Researcher: The target is a bacterial nitroreductase: MRQQLIEEDLIMDDAISHALANDLTIDITTTGSKTGQPRRIEIWFHNLDGELYLTGLPGTTGWYANLCANPDFIFHLKESAQADLAARATPVLDPAMRRDIIARIQKKLGRSGDDLEDRVASSPLMKIELISE

The starting antibody Fv, with its heavy chain (HC) and light chain (LC) each numbered sequentially, is: VH: EVQLQESGPSLVKPSQTLSLTCSVTGDPSTFYTWSWIRKFPGNKLEYMGYIFLDGGTFYHPSLKSRISITRDTSKNQHYLQLSSVTTEDTATYYCANQGENYWGEGTLVTVSA VL: DIVLTQSPATLSVTPGDSVSLSCRASQSIEKFLHWYQQKSHESPRLLIKYAKRSVSGIPSRFSGSGSGTDFTLSINSVETEDFGMYFCQQTQGGLATFGGGTKLEIK

The predicted pose of the binder on its target:
Amino acid sequence: MRQQLIEEDLIMDDAISHALANDLTIDITTTGSKTGQPRRIEIWFHNLDGELYLTGLPGTTGWYANLCANPDFIFHLKESAQADLAARATPVLDPAMRRDIIARIQKKLGRSGDDLEDRVASSPLMKIELISE
Amino acid sequence: EVQLQESGPSLVKPSQTLSLTCSVTGDPSTFYTWSWIRKFPGNKLEYMGYIFLDGGTFYHPSLKSRISITRDTSKNQHYLQLSSVTTEDTATYYCANQGENYWGEGTLVTVSA
Amino acid sequence: DIVLTQSPATLSVTPGDSVSLSCRASQSIEKFLHWYQQKSHESPRLLIKYAKRSVSGIPSRFSGSGSGTDFTLSINSVETEDFGMYFCQQTQGGLATFGGGTKLEIK
Repeated sequence: MRQQLIEEDLIMDDAISHALANDLTIDITTTGSKTGQPRRIEIWFHNLDGELYLTGLPGTTGWYANLCANPDFIFHLKESAQADLAARATPVLDPAMRRDIIARIQKKLGRSGDDLEDRVASSPLMKIELISE
Repeated sequence: EVQLQESGPSLVKPSQTLSLTCSVTGDPSTFYTWSWIRKFPGNKLEYMGYIFLDGGTFYHPSLKSRISITRDTSKNQHYLQLSSVTTEDTATYYCANQGENYWGEGTLVTVSA
Repeated sequence: DIVLTQSPATLSVTPGDSVSLSCRASQSIEKFLHWYQQKSHESPRLLIKYAKRSVSGIPSRFSGSGSGTDFTLSINSVETEDFGMYFCQQTQGGLATFGGGTKLEIK
């Protein structure tokens, strides 16, 4: 009994860590910047050596506006694990940091980077902090 | 480093429009929302609403027929207008920013005949 | 709408006492609960964020606990400068809302 409970606890912790390292998509539940209502969408996330990021195509998007207005949100693991994690988003605004992070994301995804400067100029980019227990 | 300061009249007559200015000094480059919050006699706080960086606004439902929050980015200023005030709008008004990490000093506005 | 209910409304104590202030949410707000102190003639000051996280520059006698719907601010050995109003605030949904406050006053 006790040994099985300990093993299940370790598997659960490993499952969340594995999902953060290996899953491609999550859902996020944000607060609508003009409505105050919960908005749940699917989005890609990117784990760069333990640092978590959300990004998208150039231009303003609803999820980015929502997180800029209220950075507190729920990060939903849904692929290899199921978990709802409290999180906080911080926009990455410095052009040098934006270039570095976006280039690393493109390299990880195996993309050519031909549109790097367009993305640096106008893509949404958020660094994600998971709020620990 | 970042400082917020409210300014405007301290006395407003009923039925008039209350107008306040929030001036921001320092580097506000990380600010995405500018909020207005008021504290009534009796110490109740009310989050009135905010203006977002793109100009969008979100207001407390009880105020949305009377409130307007606007901004002038070239001056680092944001404005509150509250129309048709009554004595129940007497409060200390604060401006604040993203996550309530920075608050102005507050300005008492009395609505009285 | 998420309603925050603080209790007690007033807490009368002698310096050196230890106290606990309660904040209850009308629905789960996870860890998105923050505590503020407001002394007379001052702006609110953030004490605790995300229920339990310490804020730089805040004395260690302040601590937070709870998650979901029930939250507590604890003050170990109240000092004379601690008297004033305490507010909880939620940032999970809607406009961020405040509790009704607890007045900490000298007995």

Modeller: All structures and binding changes here are computed predictions, with none confirmed by measurement.

Researcher: Is LC R53->S favourable or unfavourable for binding?

Modeller: Strongly unfavourable, by prediction. In CDR-L2, R53 forms a salt bridge with E129 on a target strand. Serine, short and uncharged, holds no lasting contact, and LC Y50 also stops packing against target R88. The charge pair probably steadies this edge of the interface.

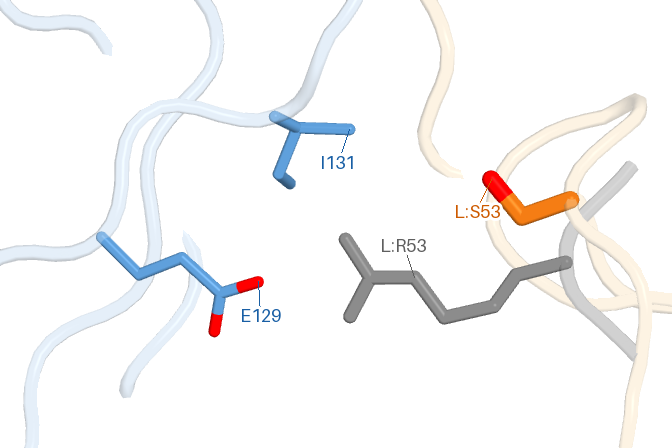
LC R53->S near target E129 and I131, with the old side chain gray, the new one orange and target residues blue. Dashes in these pictures mark polar contacts in a single prediction; the text counts only contacts that most of the models share.

Researcher: Is HC G56->Y predicted to strengthen or weaken binding?

Modeller: To weaken it greatly. This CDR-H2 glycine only grazes target K34, and with tyrosine the complex has no reliable placement. The loop may need glycine's small size or backbone freedom.

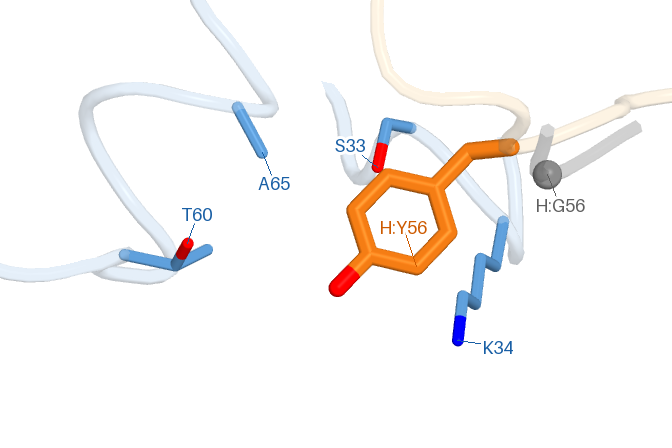
HC G56->Y with target S33, K34, T60 and A65.

Researcher: What would you expect from LC Y50->D?

Modeller: Expect much weaker binding. This CDR-L2 tyrosine hydrogen-bonds to target D72 and R88 and lies against both, as well as I131. The variant's binding mode is uncertain, but aspartate would remove the ring and put negative charge near D72.

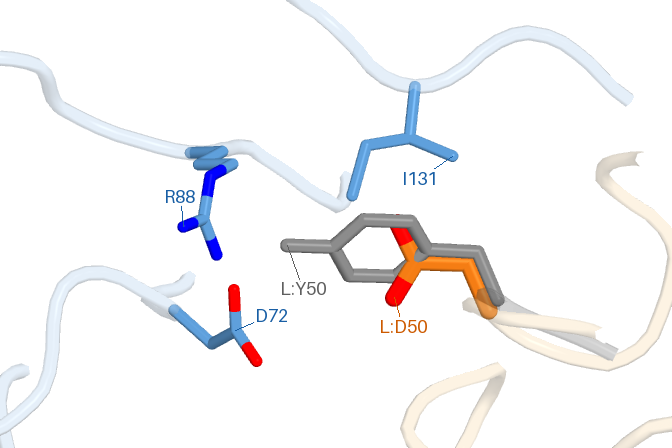
LC Y50->D laid onto the earlier design's pose, with target D72, R88 and I131.

Researcher: Briefly: HC G56->P/HC T57->Q and binding?

Modeller: Severely impaired, in the prediction. Both original residues just brush target K34, and the variant cannot be placed with confidence. Proline might distort CDR-H2, though its effect cannot be separated from glutamine's.

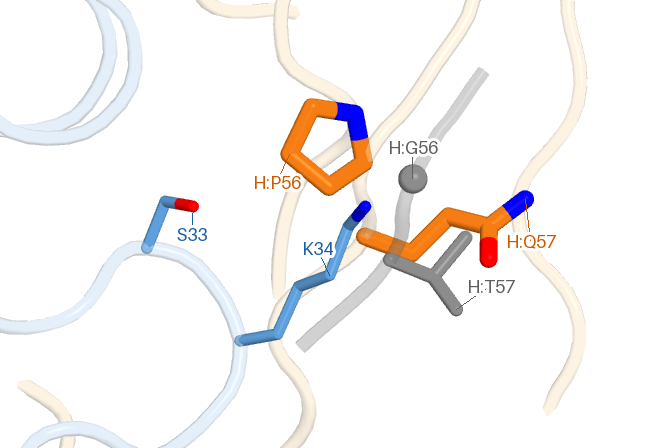
HC G56->P/HC T57->Q laid onto the earlier design's pose, with target S33 and K34.

Researcher: Is the interaction likely to be reinforced by HC Y32->I/LC K31->Q?

Modeller: No, it is predicted to be badly undermined. In CDR-H1, Y32 rests against target C68 and P91, while K31 in CDR-L1 hydrogen-bonds to the backbone of target I131. No dependable arrangement emerges for the variant. Losing either the ring or the charge could be responsible.

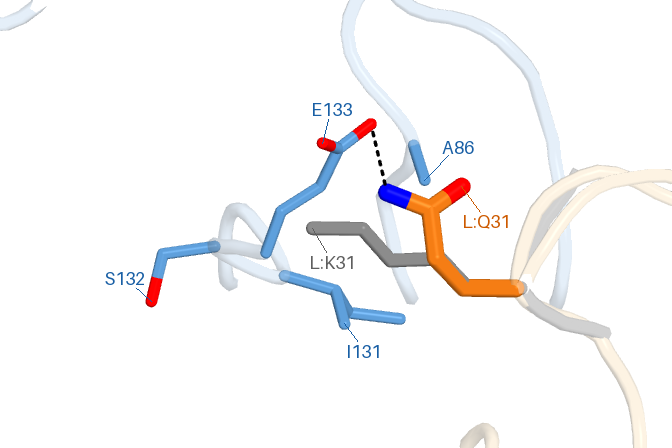
LC K31->Q with target A86, I131, S132 and E133.

Researcher: Does HC F58->L leave binding intact?

Modeller: No, predicted binding falls sharply. This CDR-H2 ring covers target K34, T35 and G36, and with leucine the docking becomes uncertain. Hydrophobicity alone seems insufficient; a flat face may suit that stretch better.

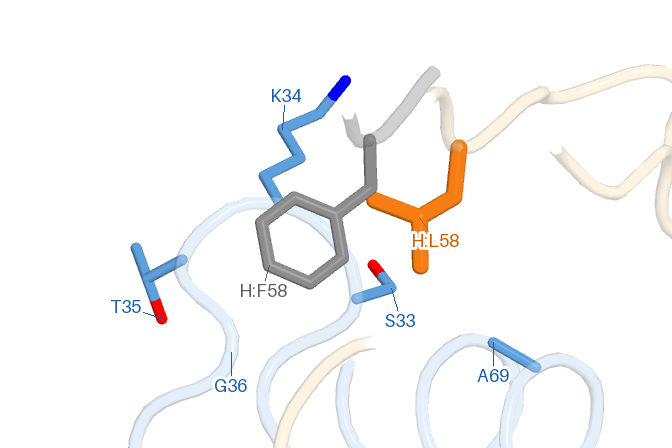
HC F58->L with target S33, K34, T35, G36 and A69.

Researcher: How does HC Y32->G/LC E30->Y come out for binding?

Modeller: Unfavourably, as modelled. Glycine gives up the contacts with target C68 and P91, while the CDR-L1 tyrosine meets target I74, as glutamate did. HC T33 trades packing against target A69 for a hydrogen bond to the C68 backbone. HC Y50 loses its bond to the target S33 backbone, and HC F52 leaves target A65. That suggests a disturbed heavy-chain side, though neither mutation is isolated.

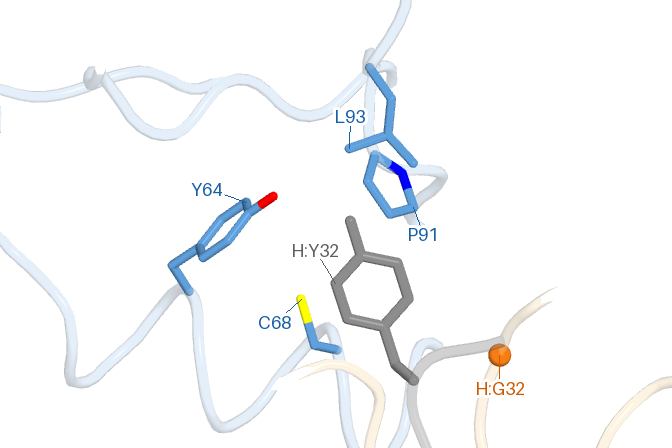
HC Y32->G with target Y64, C68, P91 and L93.

Researcher: Should HC F58->N/LC T91->R strengthen or weaken binding?

Modeller: It is predicted to weaken it greatly. Besides removing the F58 ring, it replaces a CDR-L3 threonine that hydrogen-bonds to target D72 and, through its backbone, to target N70. Arginine could in principle pair with D72 but may be too long. With no trustworthy complex, the cause stays open.

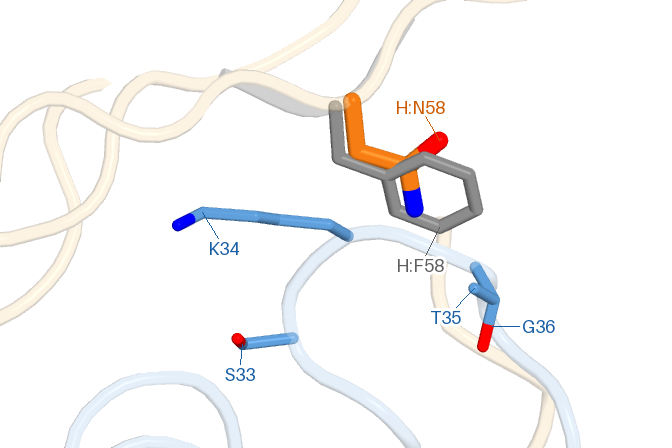
HC F58->N laid onto the earlier design's pose, with target S33, K34, T35 and G36.

Researcher: What would you expect with HC T30->M/HC F58->S?

Modeller: Expect far weaker binding. T30, in CDR-H1, hardly reaches target L93, and the variant's position on the target is unresolved. Losing the ring over target K34 to G36 is a plausible cause, given the leucine result, but methionine may contribute.

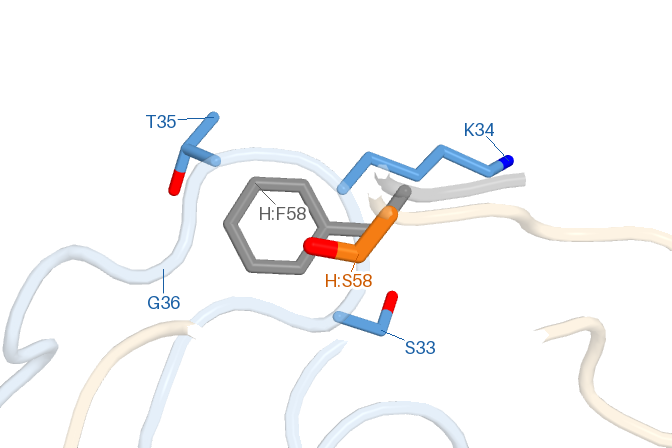
HC F58->S laid onto the earlier design's pose, with target S33, K34, T35 and G36.

Researcher: And HC T30->G/LC E30->F, in brief?

Modeller: It improves predicted binding and becomes the running best, so both mutations carry forward. Glycine drops the marginal contact with target L93. Phenylalanine lies across target I74 and D84, where glutamate met only I74, and LC K31 gains packing against target I131. A ring plausibly suits isoleucine and avoids like charges near D84, but the credit belongs to the pair.

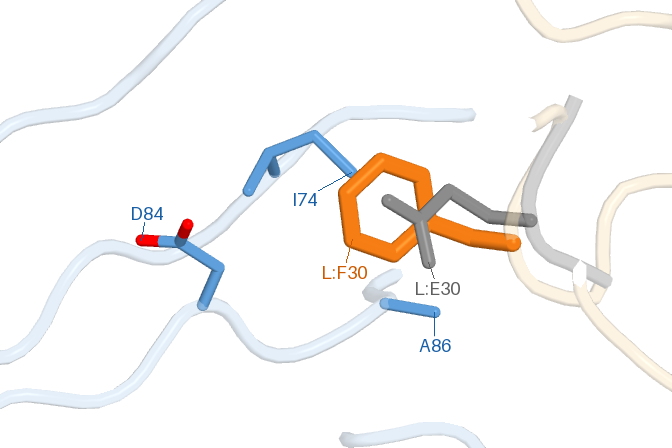
LC E30->F with target I74, D84 and A86.

Researcher: Is HC G56->T likely to reinforce the interaction?

Modeller: No, it likely undermines it relative to the running best. Threonine presses against target K34, which glycine only skimmed, but the salt bridge between HC D54 and K34 disappears. LC K31 also shifts from target I131 to A86. The added packing seems a poor trade for the charge pair.

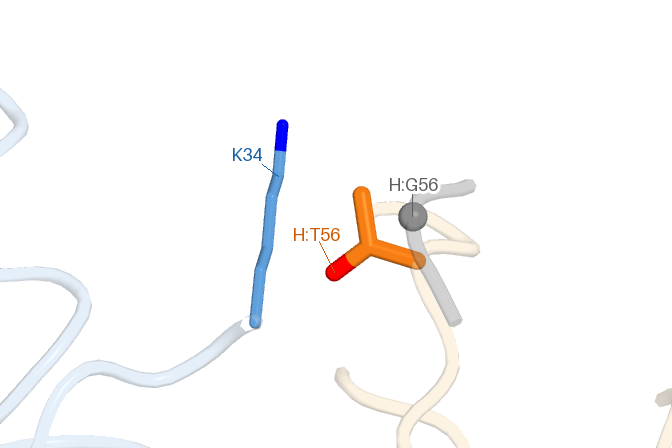
HC G56->T with target K34.

Researcher: Does binding stay intact with HC F52->L?

Modeller: Yes, and it is predicted to improve, so leucine joins the running best. The CDR-H2 phenylalanine sat against A65, C68 and A69 on a target helix. Leucine keeps A69 and reaches loop residues S33 and K34, while HC Y32 moves from target P91 to A69. A smaller, branched side chain may fit better between helix and loop.

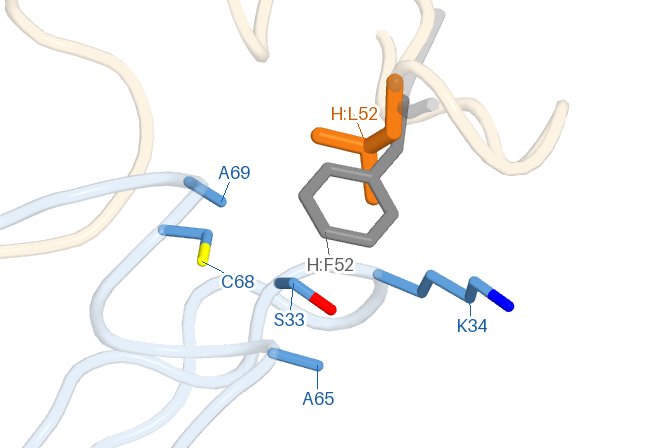
HC F52->L with target S33, K34, A65, C68 and A69.

Researcher: Is LC G94->E favourable or unfavourable?

Modeller: Highly unfavourable, by prediction. This CDR-L3 glycine makes a backbone-to-backbone hydrogen bond with target G36, and the glutamate variant has no well-defined binding mode. So close an approach probably leaves little room for a side chain.

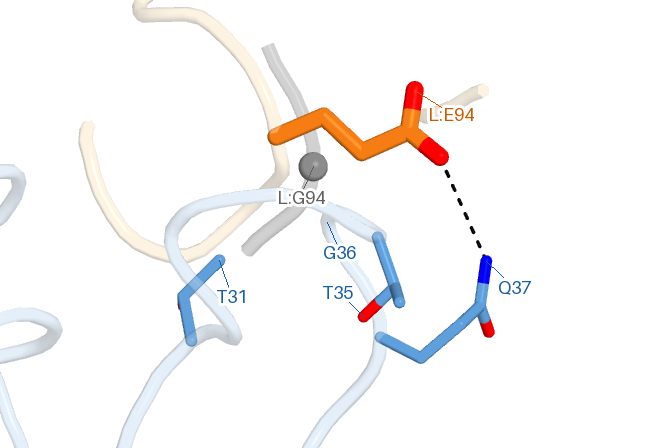
LC G94->E with target T31, T35, G36 and Q37.

Researcher: Which way is LC Q92->Y/LC G94->A predicted to move binding?

Modeller: It is predicted to weaken it. Tyrosine keeps glutamine's backbone hydrogen bond to target T31 and adds contact with target I74. Alanine touches target G36 but lacks glycine's hydrogen bond. HC L52 lets go of target S33 and K34, and HC Y32 returns from target A69 to P91. Even a methyl may crowd position 94, though tyrosine could share the blame.

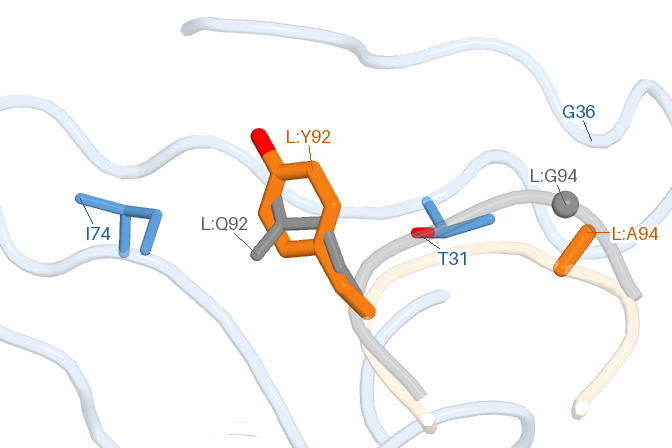
LC Q92->Y/LC G94->A with target T31, G36 and I74.

Researcher: What would you expect if HC Y32->V/HC T57->Y were applied?

Modeller: Expect weaker binding, likely. Valine contacts target C68 and P91 in place of C68 and A69, and the new tyrosine only skims target S33 and K34, much as threonine skimmed K34. HC L52 slips from that loop to target C68. HC T33 swaps target A69 for a hydrogen bond to the C68 backbone, and HC Y50 picks up A69. Either mutation could drive this reshuffle.

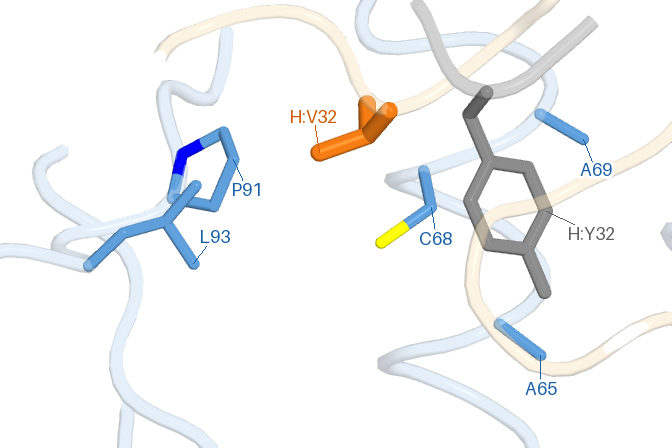
HC Y32->V with target A65, C68, A69, P91 and L93.

Researcher: Briefly: LC F30->R and binding?

Modeller: It impairs predicted binding. Arginine keeps target I74 but loses phenylalanine's contact with D84 and forms no salt bridge there. LC F32 also comes away from I74. This patch appears to prefer a ring to a positive charge.

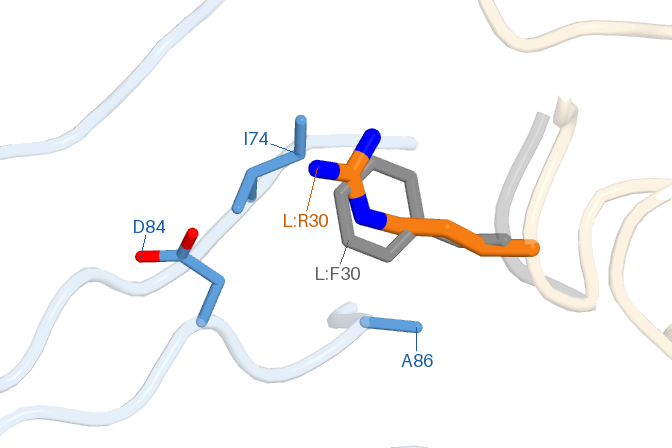
LC F30->R with target I74, D84 and A86.

Researcher: Which design is best overall?

Modeller: The one carrying HC T30->G/HC F52->L/LC E30->F, with a confidently modelled interface and far better predicted binding than the start: VH: EVQLQESGPSLVKPSQTLSLTCSVTGDPSGFYTWSWIRKFPGNKLEYMGYILLDGGTFYHPSLKSRISITRDTSKNQHYLQLSSVTTEDTATYYCANQGENYWGEGTLVTVSA VL: DIVLTQSPATLSVTPGDSVSLSCRASQSIFKFLHWYQQKSHESPRLLIKYAKRSVSGIPSRFSGSGSGTDFTLSINSVETEDFGMYFCQQTQGGLATFGGGTKLEIK

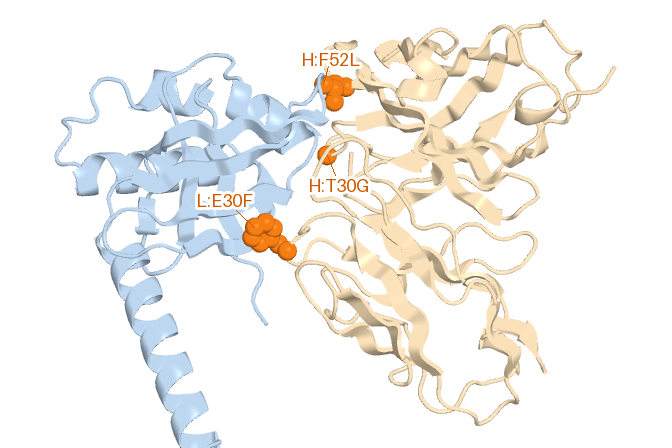
The whole final complex, with the target pale blue, the binder pale orange and side chains that differ from the start as orange spheres.

Researcher: So what does this target want from a binder?

Modeller: On the light chain, the predictions favour phenylalanine at 30 over target I74 and D84, tyrosine at 50 against D72 and R88, and arginine at 53 for E129. Glycine at 94 lets the backbone meet target G36. The final model also has LC F32 on the target's strands, LC T91 bonded to D72, and LC K31 and K52 paired with E133, though these roles are not tested individually.

On the heavy chain, they favour leucine at 52 between the target's helix and loop, a flat ring at 58 over K34 to G36, and glycine at 56, with D54 paired to target K34. Tyrosine at 32, against target C68 and A69, is worth keeping, although its replacements all come with a second mutation.

They argue against adding side chains at HC G56 or LC G94, removing the rings at HC F58 or LC Y50, and gaining packing at the cost of a salt bridge or backbone hydrogen bond.